How does a small protein grip a site built largely from backbone? This one, on a D-cysteine desulfhydrase family protein from Bacillota, combined glycine-rich loops with a rim of mixed charges, and any polar group buried there would need a partner to replace the water it lost. All structures and changes in binding described here came from a computer model that scored predicted interfaces, not from measurement.

Target sequence: MKLENLKKIETGMYKTPIHKLENLSKKYGINIYIKRDDMTGYACGGNKLRKLDYLLKDALDHDCTVLLTYGGPQTNHGRLTAAVAARFGLKCGIIMDGPAPEKATGNLILDKMMGADLFFMDDTSFRNQPSEVRKSKYKELVKKTTDEVVSMYEKQNEKVYLIPIGGSSPVGTAGYVTTAGEIKDQLEEMNIKMDYVFTGFGSVGTYGGLYLGAKYFDAGFTPVGISVSHKDEEEMREKVELIEETNKFLGLDVNVSADDMWIEDGYVGISYNVPDPVTREYMYMMAREEAIILDPCYTGKVFRGMIEMIQKGLISKDKNVMLLHTGGIPGIFSEGHENAMQGELWGNKQVEFKL

Starting binder, an 81-residue miniprotein and the first lead: MFNIEKGLKFFFDEALDRFRKRVEPGIEPKSVEVDSFDDTDGDDTIKQATLFYEVDGEIKFIGYELNVIKDKFVFLDEGTL

Co-folded model of the target and the binder:
Amino acid sequence: MKLENLKKIETGMYKTPIHKLENLSKKYGINIYIKRDDMTGYACGGNKLRKLDYLLKDALDHDCTVLLTYGGPQTNHGRLTAAVAARFGLKCGIIMDGPAPEKATGNLILDKMMGADLFFMDDTSFRNQPSEVRKSKYKELVKKTTDEVVSMYEKQNEKVYLIPIGGSSPVGTAGYVTTAGEIKDQLEEMNIKMDYVFTGFGSVGTYGGLYLGAKYFDAGFTPVGISVSHKDEEEMREKVELIEETNKFLGLDVNVSADDMWIEDGYVGISYNVPDPVTREYMYMMAREEAIILDPCYTGKVFRGMIEMIQKGLISKDKNVMLLHTGGIPGIFSEGHENAMQGELWGNKQVEFKL
Amino acid sequence: MFNIEKGLKFFFDEALDRFRKRVEPGIEPKSVEVDSFDDTDGDDTIKQATLFYEVDGEIKFIGYELNVIKDKFVFLDEGTL
Repeated sequence: MKLENLKKIETGMYKTPIHKLENLSKKYGINIYIKRDDMTGYACGGNKLRKLDYLLKDALDHDCTVLLTYGGPQTNHGRLTAAVAARFGLKCGIIMDGPAPEKATGNLILDKMMGADLFFMDDTSFRNQPSEVRKSKYKELVKKTTDEVVSMYEKQNEKVYLIPIGGSSPVGTAGYVTTAGEIKDQLEEMNIKMDYVFTGFGSVGTYGGLYLGAKYFDAGFTPVGISVSHKDEEEMREKVELIEETNKFLGLDVNVSADDMWIEDGYVGISYNVPDPVTREYMYMMAREEAIILDPCYTGKVFRGMIEMIQKGLISKDKNVMLLHTGGIPGIFSEGHENAMQGELWGNKQVEFKL
Repeated sequence: MFNIEKGLKFFFDEALDRFRKRVEPGIEPKSVEVDSFDDTDGDDTIKQATLFYEVDGEIKFIGYELNVIKDKFVFLDEGTL
């Protein structure tokens, strides 16, 4: 397959803005930019719409009538899959980890508003068993749930398109390969040399696409990945292998090497010596300086990583840097995050005036 | 002590047990933050907990993570605020 032959349907509003963060640039003495993939438009936006461009086209080419995917209760991928399904007249199912919460918050509300069917994998019967038993039973639960949900849709005369966990596939990754080209074109129009583009690192999707696309389009920037969860050496090798598989699948013929991937793991929520409340301080700084809302699980960690790397001297002050805003804002209103912010932002008495 | 949603209770109970084995007996958390999210592109479901406690007037923390898909429970970090 070649990238140029891979077909898509634009599910988002593109091209998304690139603009300078004037107050933060002044504060830190370095040119700081942001790419606004949170402004991809539909259902509060986010990076997953770029991946869904290709997945939706593939689903429609196979005459599928249901998009079925996976995630946790606050999945942004699930929310955006529901949005694409609603816009294009498909049904959406989301298979969710864990028992149903008592109260829908954040992304769950948006999923229901868009008419998605939610299916909860209740693992409470085996949680207290040894790890090897839990792992085996969890795999069994995933397979059972998937088979039963697919059967339910097929009995309704629907054809299911199953999107793998997180939308991570060579097809879905094409969305961020082409985004590197979009960024290159925008930077040329703006006459800006961008040195580093900061993004969350997890699967192949966003980071891997930018890595491949920066090489393929000769875009001139180095993507810097900030891990949002712990990954061991085997997991890192698996991610590099997926990037190489994507390179081959898309016919990009670029050189893939772990040695030129800049990935930082010191900002997995709690850095080596700093807890997650510090990530919220960075979120509040972005909100107060630039009126841009970040989330605590992804973009907040990436922004913190970028700023702290600048302050540590890992990024020279004569460089231009850009934050990729991948969205995730609705997750702020999940019960856990809302409760944490409530204590920090609403802890003092409010000022009231009475007659 | 803490009002943890049903879906997070197992993870929090395990994190609390590890906290009690690591910290001086009799010291309990003053507060906790628990998150659940998909890793960047949703390949994994991640749960994270930060337990805050006090020793001699200093606020300290311990962080834990569970990768649900891989069933991997790890210590993240600890320190003083």

## Mutant 1: position 78

Glu78→Leu scored far below the starting design. The glutamate, on the binder's fourth strand, had only grazed target Asn273, yet the mutant could not be placed reliably on the target. So slight a contact did not explain the drop.

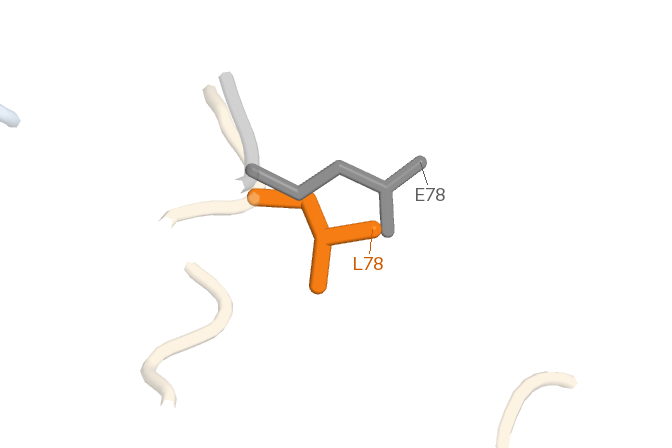
Glu78→Leu, with the old side chain gray and the new one orange; target residues, blue in close-ups, lie too far away to appear. Dashes in these pictures mark polar contacts in a single prediction; the description keeps to bonds found in a majority of the models.

## Mutant 2: positions 10, 33, 35 and 61

Phe10→Asp + Glu33→Ala + Asp35→Phe + Phe61→Tyr was predicted to stabilize the complex and became the current lead. On the binder's first strand, Asp35 had sat near the like charge of target Asp276, whereas phenylalanine lay against target Gly336 and His337 without that repulsion. The other edits shed contacts, including a salt bridge from binder Glu33 to target Arg280. Relief at position 35 may have outweighed those losses, though this mutant alone could not establish that.

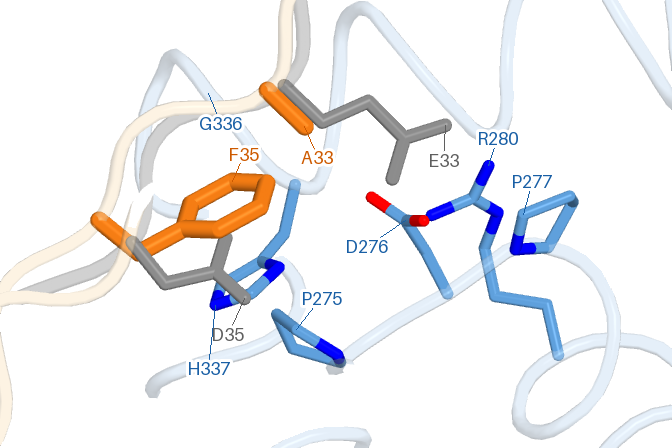
Asp35→Phe and Glu33→Ala beside target Asp276, Arg280, Gly336 and His337.

## Mutant 3: position 45

Thr45→Ile scored above the current lead and was carried forward. This second-strand residue gave up a hydrogen bond to target Asp97 but stayed against it, and also reached target Gly71 and Gly72. Binder Lys47 gained a salt bridge to that aspartate, so the larger side chain probably improved packing without leaving the charge unpaired.

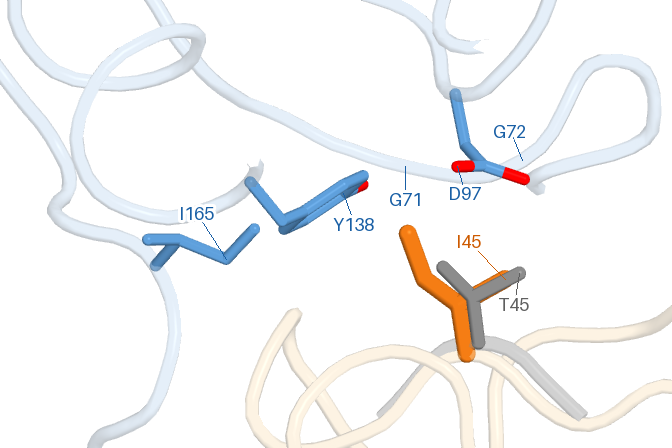
Thr45→Ile with target Gly71, Gly72 and Asp97.

## Mutant 4: positions 40, 43, 66 and 70

Thr40→Ser + Asp43→Ser + Leu66→Asp + Lys70→Met was predicted to destabilize the complex severely, and no trustworthy arrangement emerged. In the lead, binder Asp43 hydrogen-bonded to the backbone and side chain of target Ser168, and binder Lys70 paired with target Glu235. The other two residues made only glancing contact. The blame could not be divided among the edits.

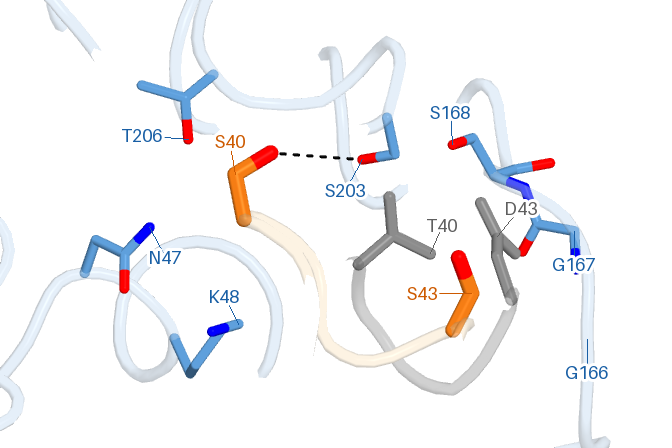
Asp43→Ser and Thr40→Ser near target Gly166, Ser168 and Ser203.

## Mutant 5: positions 46, 49, 69 and 72

With Ile46→Val + Ala49→Val + Ile69→Ser + Lys72→Glu, the binder scored below the current lead. Its Lys72 had formed salt bridges with target Asp232 and Glu235, where glutamate now brought a like charge. Serine at 69 lost the packing against target Tyr138 and Ile165, while the valines changed little at the interface. Repulsion and lost hydrophobic contact were both plausible causes.

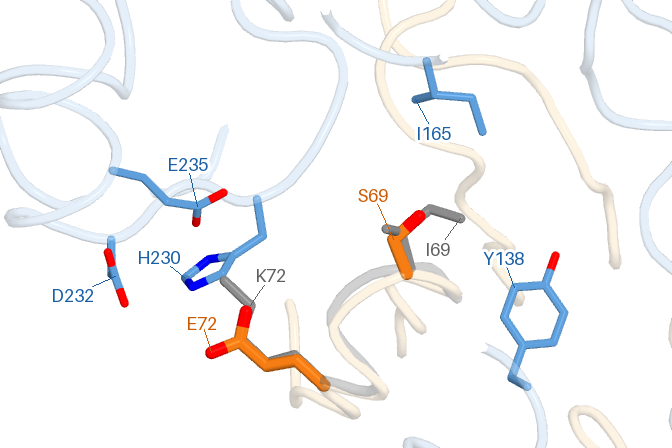
Lys72→Glu and Ile69→Ser with target Tyr138, Ile165, Asp232 and Glu235.

## Mutant 6: positions 40 and 66

Thr40→Tyr + Leu66→Glu also scored below the current lead. The tyrosine reached from the binder's loop to hydrogen-bond with target Thr199 and Thr326, and the glutamate gained a salt bridge to target Arg127. These added contacts did not account for the result, though fitting a bulky ring among the target's loops may have carried a cost.

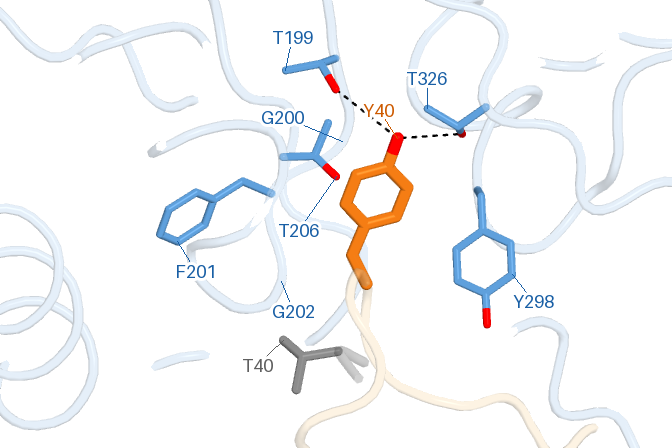
Thr40→Tyr among target Thr199, Phe201, Tyr298 and Thr326.

## Mutant 7: position 10

Asp10→Phe scored about level with the current lead, which kept its aspartate. Restoring the ring to the binder's helix added contact with target Arg134 to that with Arg127, to no evident benefit. Position 10 therefore probably contributed little to the gain in mutant 2.

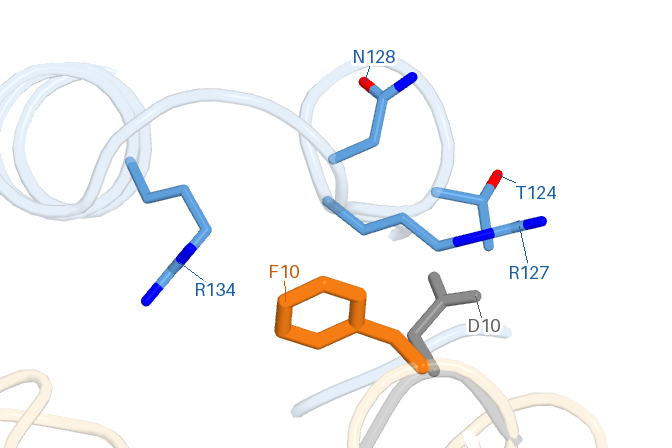
Asp10→Phe beside target Arg127 and Arg134.

## Mutant 8: position 43

Asp43→Tyr was predicted to destabilize the complex. The ring rested on target Gly167 but lost the aspartate's hydrogen bonds to target Ser168. A compact carboxylate is a good acceptor for backbone amides and hydroxyls, which likely suited this loop position better.

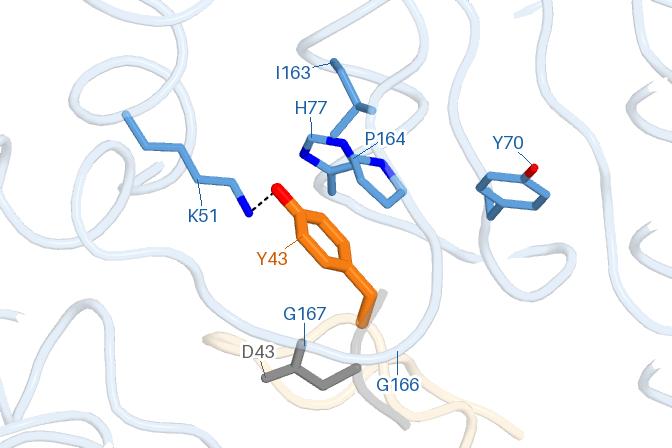
Asp43→Tyr with target Lys51, Gly166 and Gly167.

## Mutant 9: position 70

Lys70→Thr left predicted stability essentially unchanged and was not kept. The binder's loop lost a salt bridge to target Glu235, and threonine merely brushed target Lys135. That bridge seemed dispensable, perhaps because binder Lys72 engaged the same glutamate.

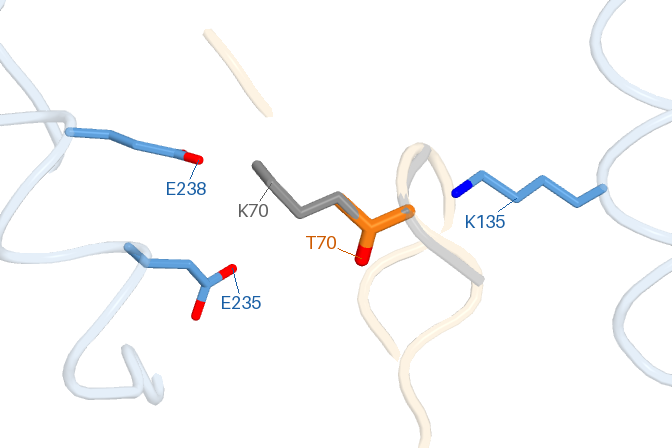
Lys70→Thr near target Lys135, Glu235 and Glu238.

## Mutant 10: positions 33 and 61

Ala33→Glu + Tyr61→Phe scored above the current lead and replaced it. Binder Glu33 recovered its salt bridge to target Arg280 and its contact with target Pro277, despite the nearby charge of target Asp276. Binder Phe61, on the third strand, covered target Val274 as well as Pro275. Both edits restored starting residues, which together with mutant 7 pointed to binder Phe35 as the likely source of the gain in mutant 2.

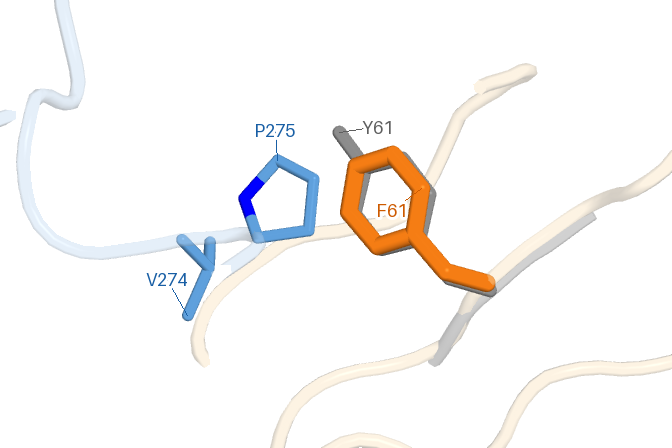
Tyr61→Phe against target Val274 and Pro275.

## Mutant 11: positions 33 and 35

The pair Glu33→Asp + Phe35→Tyr scored below the new lead. The shorter acid still reached target Arg280 but no longer lay against target Pro277. Tyrosine kept contact with target His337 while trading the target's Asp276 and Gly336 for Cys297. Either conservative edit could have loosened the fit of the first strand.

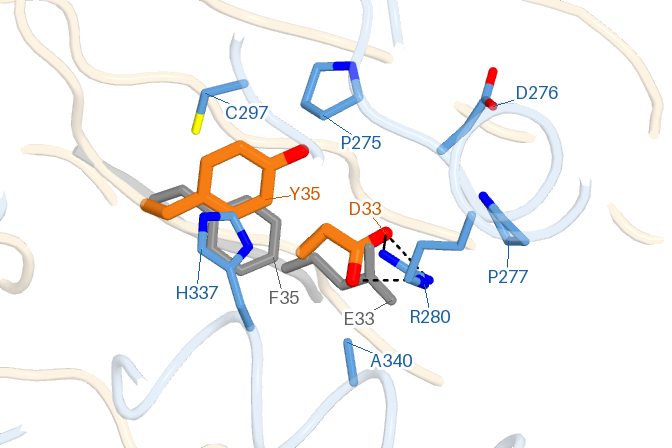
Phe35→Tyr and Glu33→Asp with target Pro277, Arg280, Cys297 and His337.

## Mutant 12: positions 38, 39, 41 and 69

Asp38→Gln + Asp39→Leu + Asp41→Ile + Ile69→Val scored far below the current lead, and its placement was uncertain. Binder Asp38 had hydrogen-bonded to target Gly72 and Thr75, binder Asp39 had engaged target Ser229 and Lys231, and binder Asp41 had bonded to the backbone of target Gly205 and Thr206. Dismantling that polar network was the likeliest cause, although no single edit was isolated.

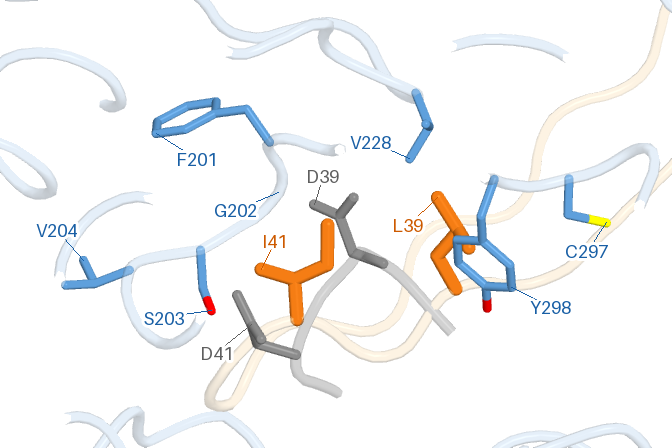
Asp41→Ile and Asp39→Leu, superimposed on the lead's pose, near target Gly202, Ser203 and Tyr298.

## Mutant 13: position 66

On its own, Leu66→Asp was predicted to destabilize the complex. The leucine had scarcely reached target Arg127, and aspartate found no lasting partner, so direct contacts explained little. Aspartate is a poor strand former and may have unsettled the binder's third strand.

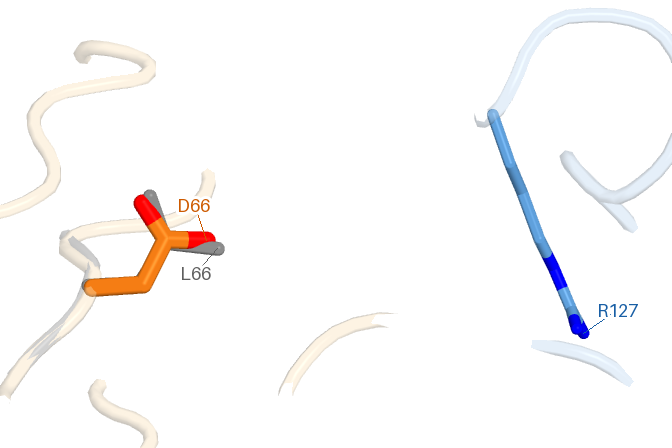
Leu66→Asp beside target Arg127.

## Mutant 14: positions 46 and 77

Ile46→Asn + Asp77→Val was predicted to destabilize the complex greatly. Binder position 46 lost its hold on target Ser229, as did binder Asp39, while the valine exchanged faint contacts for packing against target His230. A polar residue at 46 may have disturbed the neighbouring acidic loop, but the valine could not be cleared of blame.

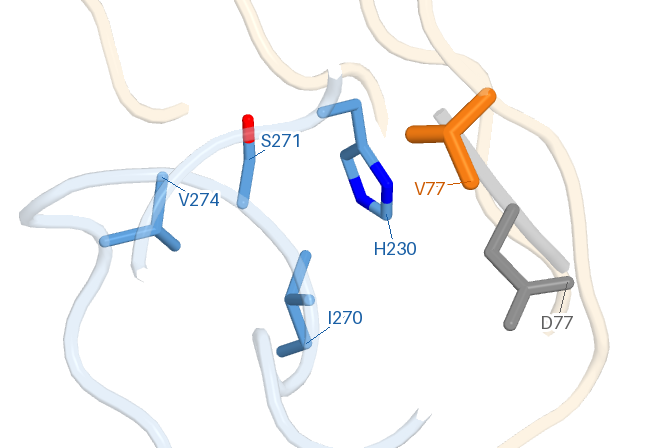
Asp77→Val with target His230, Ser271 and Val274.

## Mutant 15: positions 7 and 40

Gly7→Glu + Thr40→Asn scored below the current lead. The glutamate, in the binder's helix, met target Pro73. Asparagine hydrogen-bonded to target Ser168 but abandoned threonine's contacts with target Gly200 and Phe201, and its backbone bond moved from target Ser203 to Gly202. A shifted loop or added bulk on the helix could have been responsible.

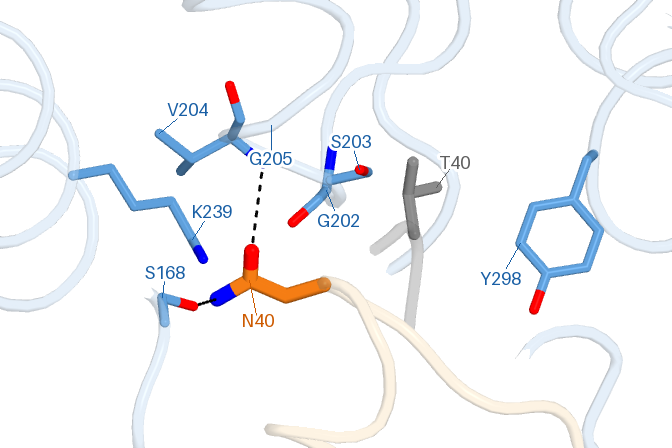
Thr40→Asn among target Ser168, Gly202 and Ser203.

## Mutant 16: position 38

Asp38→Thr, at the end of the first strand, was predicted to destabilize the complex. Threonine preserved the hydrogen bonds to target Gly72 and Tyr298 but lost the one to target Thr75. Next door, binder Asp39 lost its bonds to target Ser229 and Lys231, suggesting that aspartate at 38 also helped position the loop.

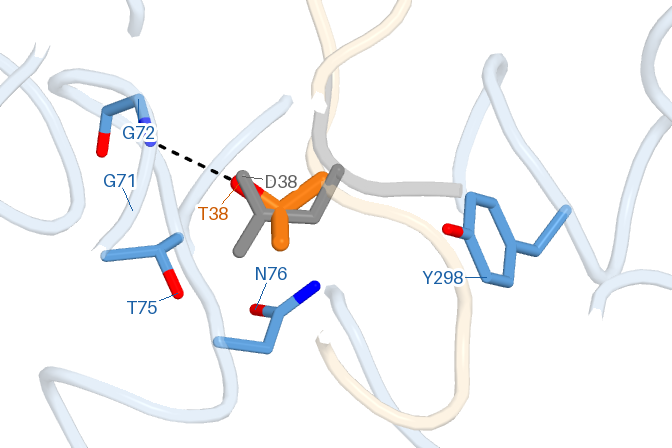
Asp38→Thr with target Gly72, Thr75 and Tyr298.

## What the predictions favored

The best design was mutant 10, which scored far above the start and differed from it by Phe10→Asp + Asp35→Phe + Thr45→Ile.

Final sequence: MFNIEKGLKDFFDEALDRFRKRVEPGIEPKSVEVFSFDDTDGDDIIKQATLFYEVDGEIKFIGYELNVIKDKFVFLDEGTL

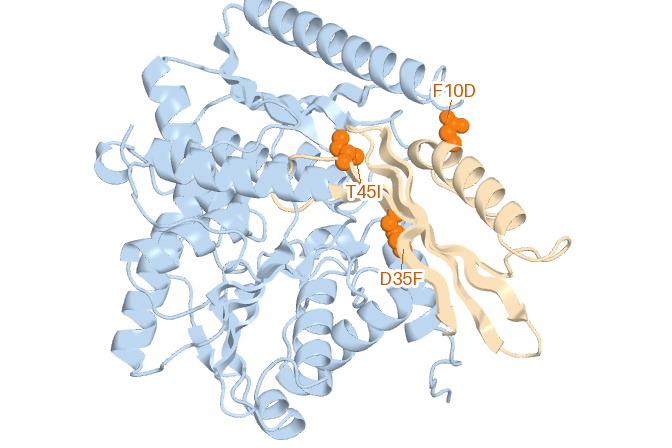
The final complex, with the target pale blue, the binder pale orange and side chains that differ from the start as orange spheres.

At the centre of the interface, the predictions favored compact aspartates at binder positions 38, 39, 41 and 43, hydrogen-bonded in and around the target's glycine-rich loops, with threonine at 40. Around them they favored hydrophobic packing from phenylalanine at 35 and 61 and isoleucine at 45, 46 and 69, with leucine retained at 66. At the rim, the preferred charges were glutamate at 33, facing target Arg280, and lysine at 72, facing target Asp232 and Glu235. Single edits supported the choices at 38, 43, 45 and 66, while the rest were inferred from combinations. Positions 10 and 70 tolerated the changes tried.

The predictions argued against stripping the central loop of its acids, crowding it with aromatic rings, making the hydrophobic positions polar, or setting an acid against the target's acids with no positive partner in reach.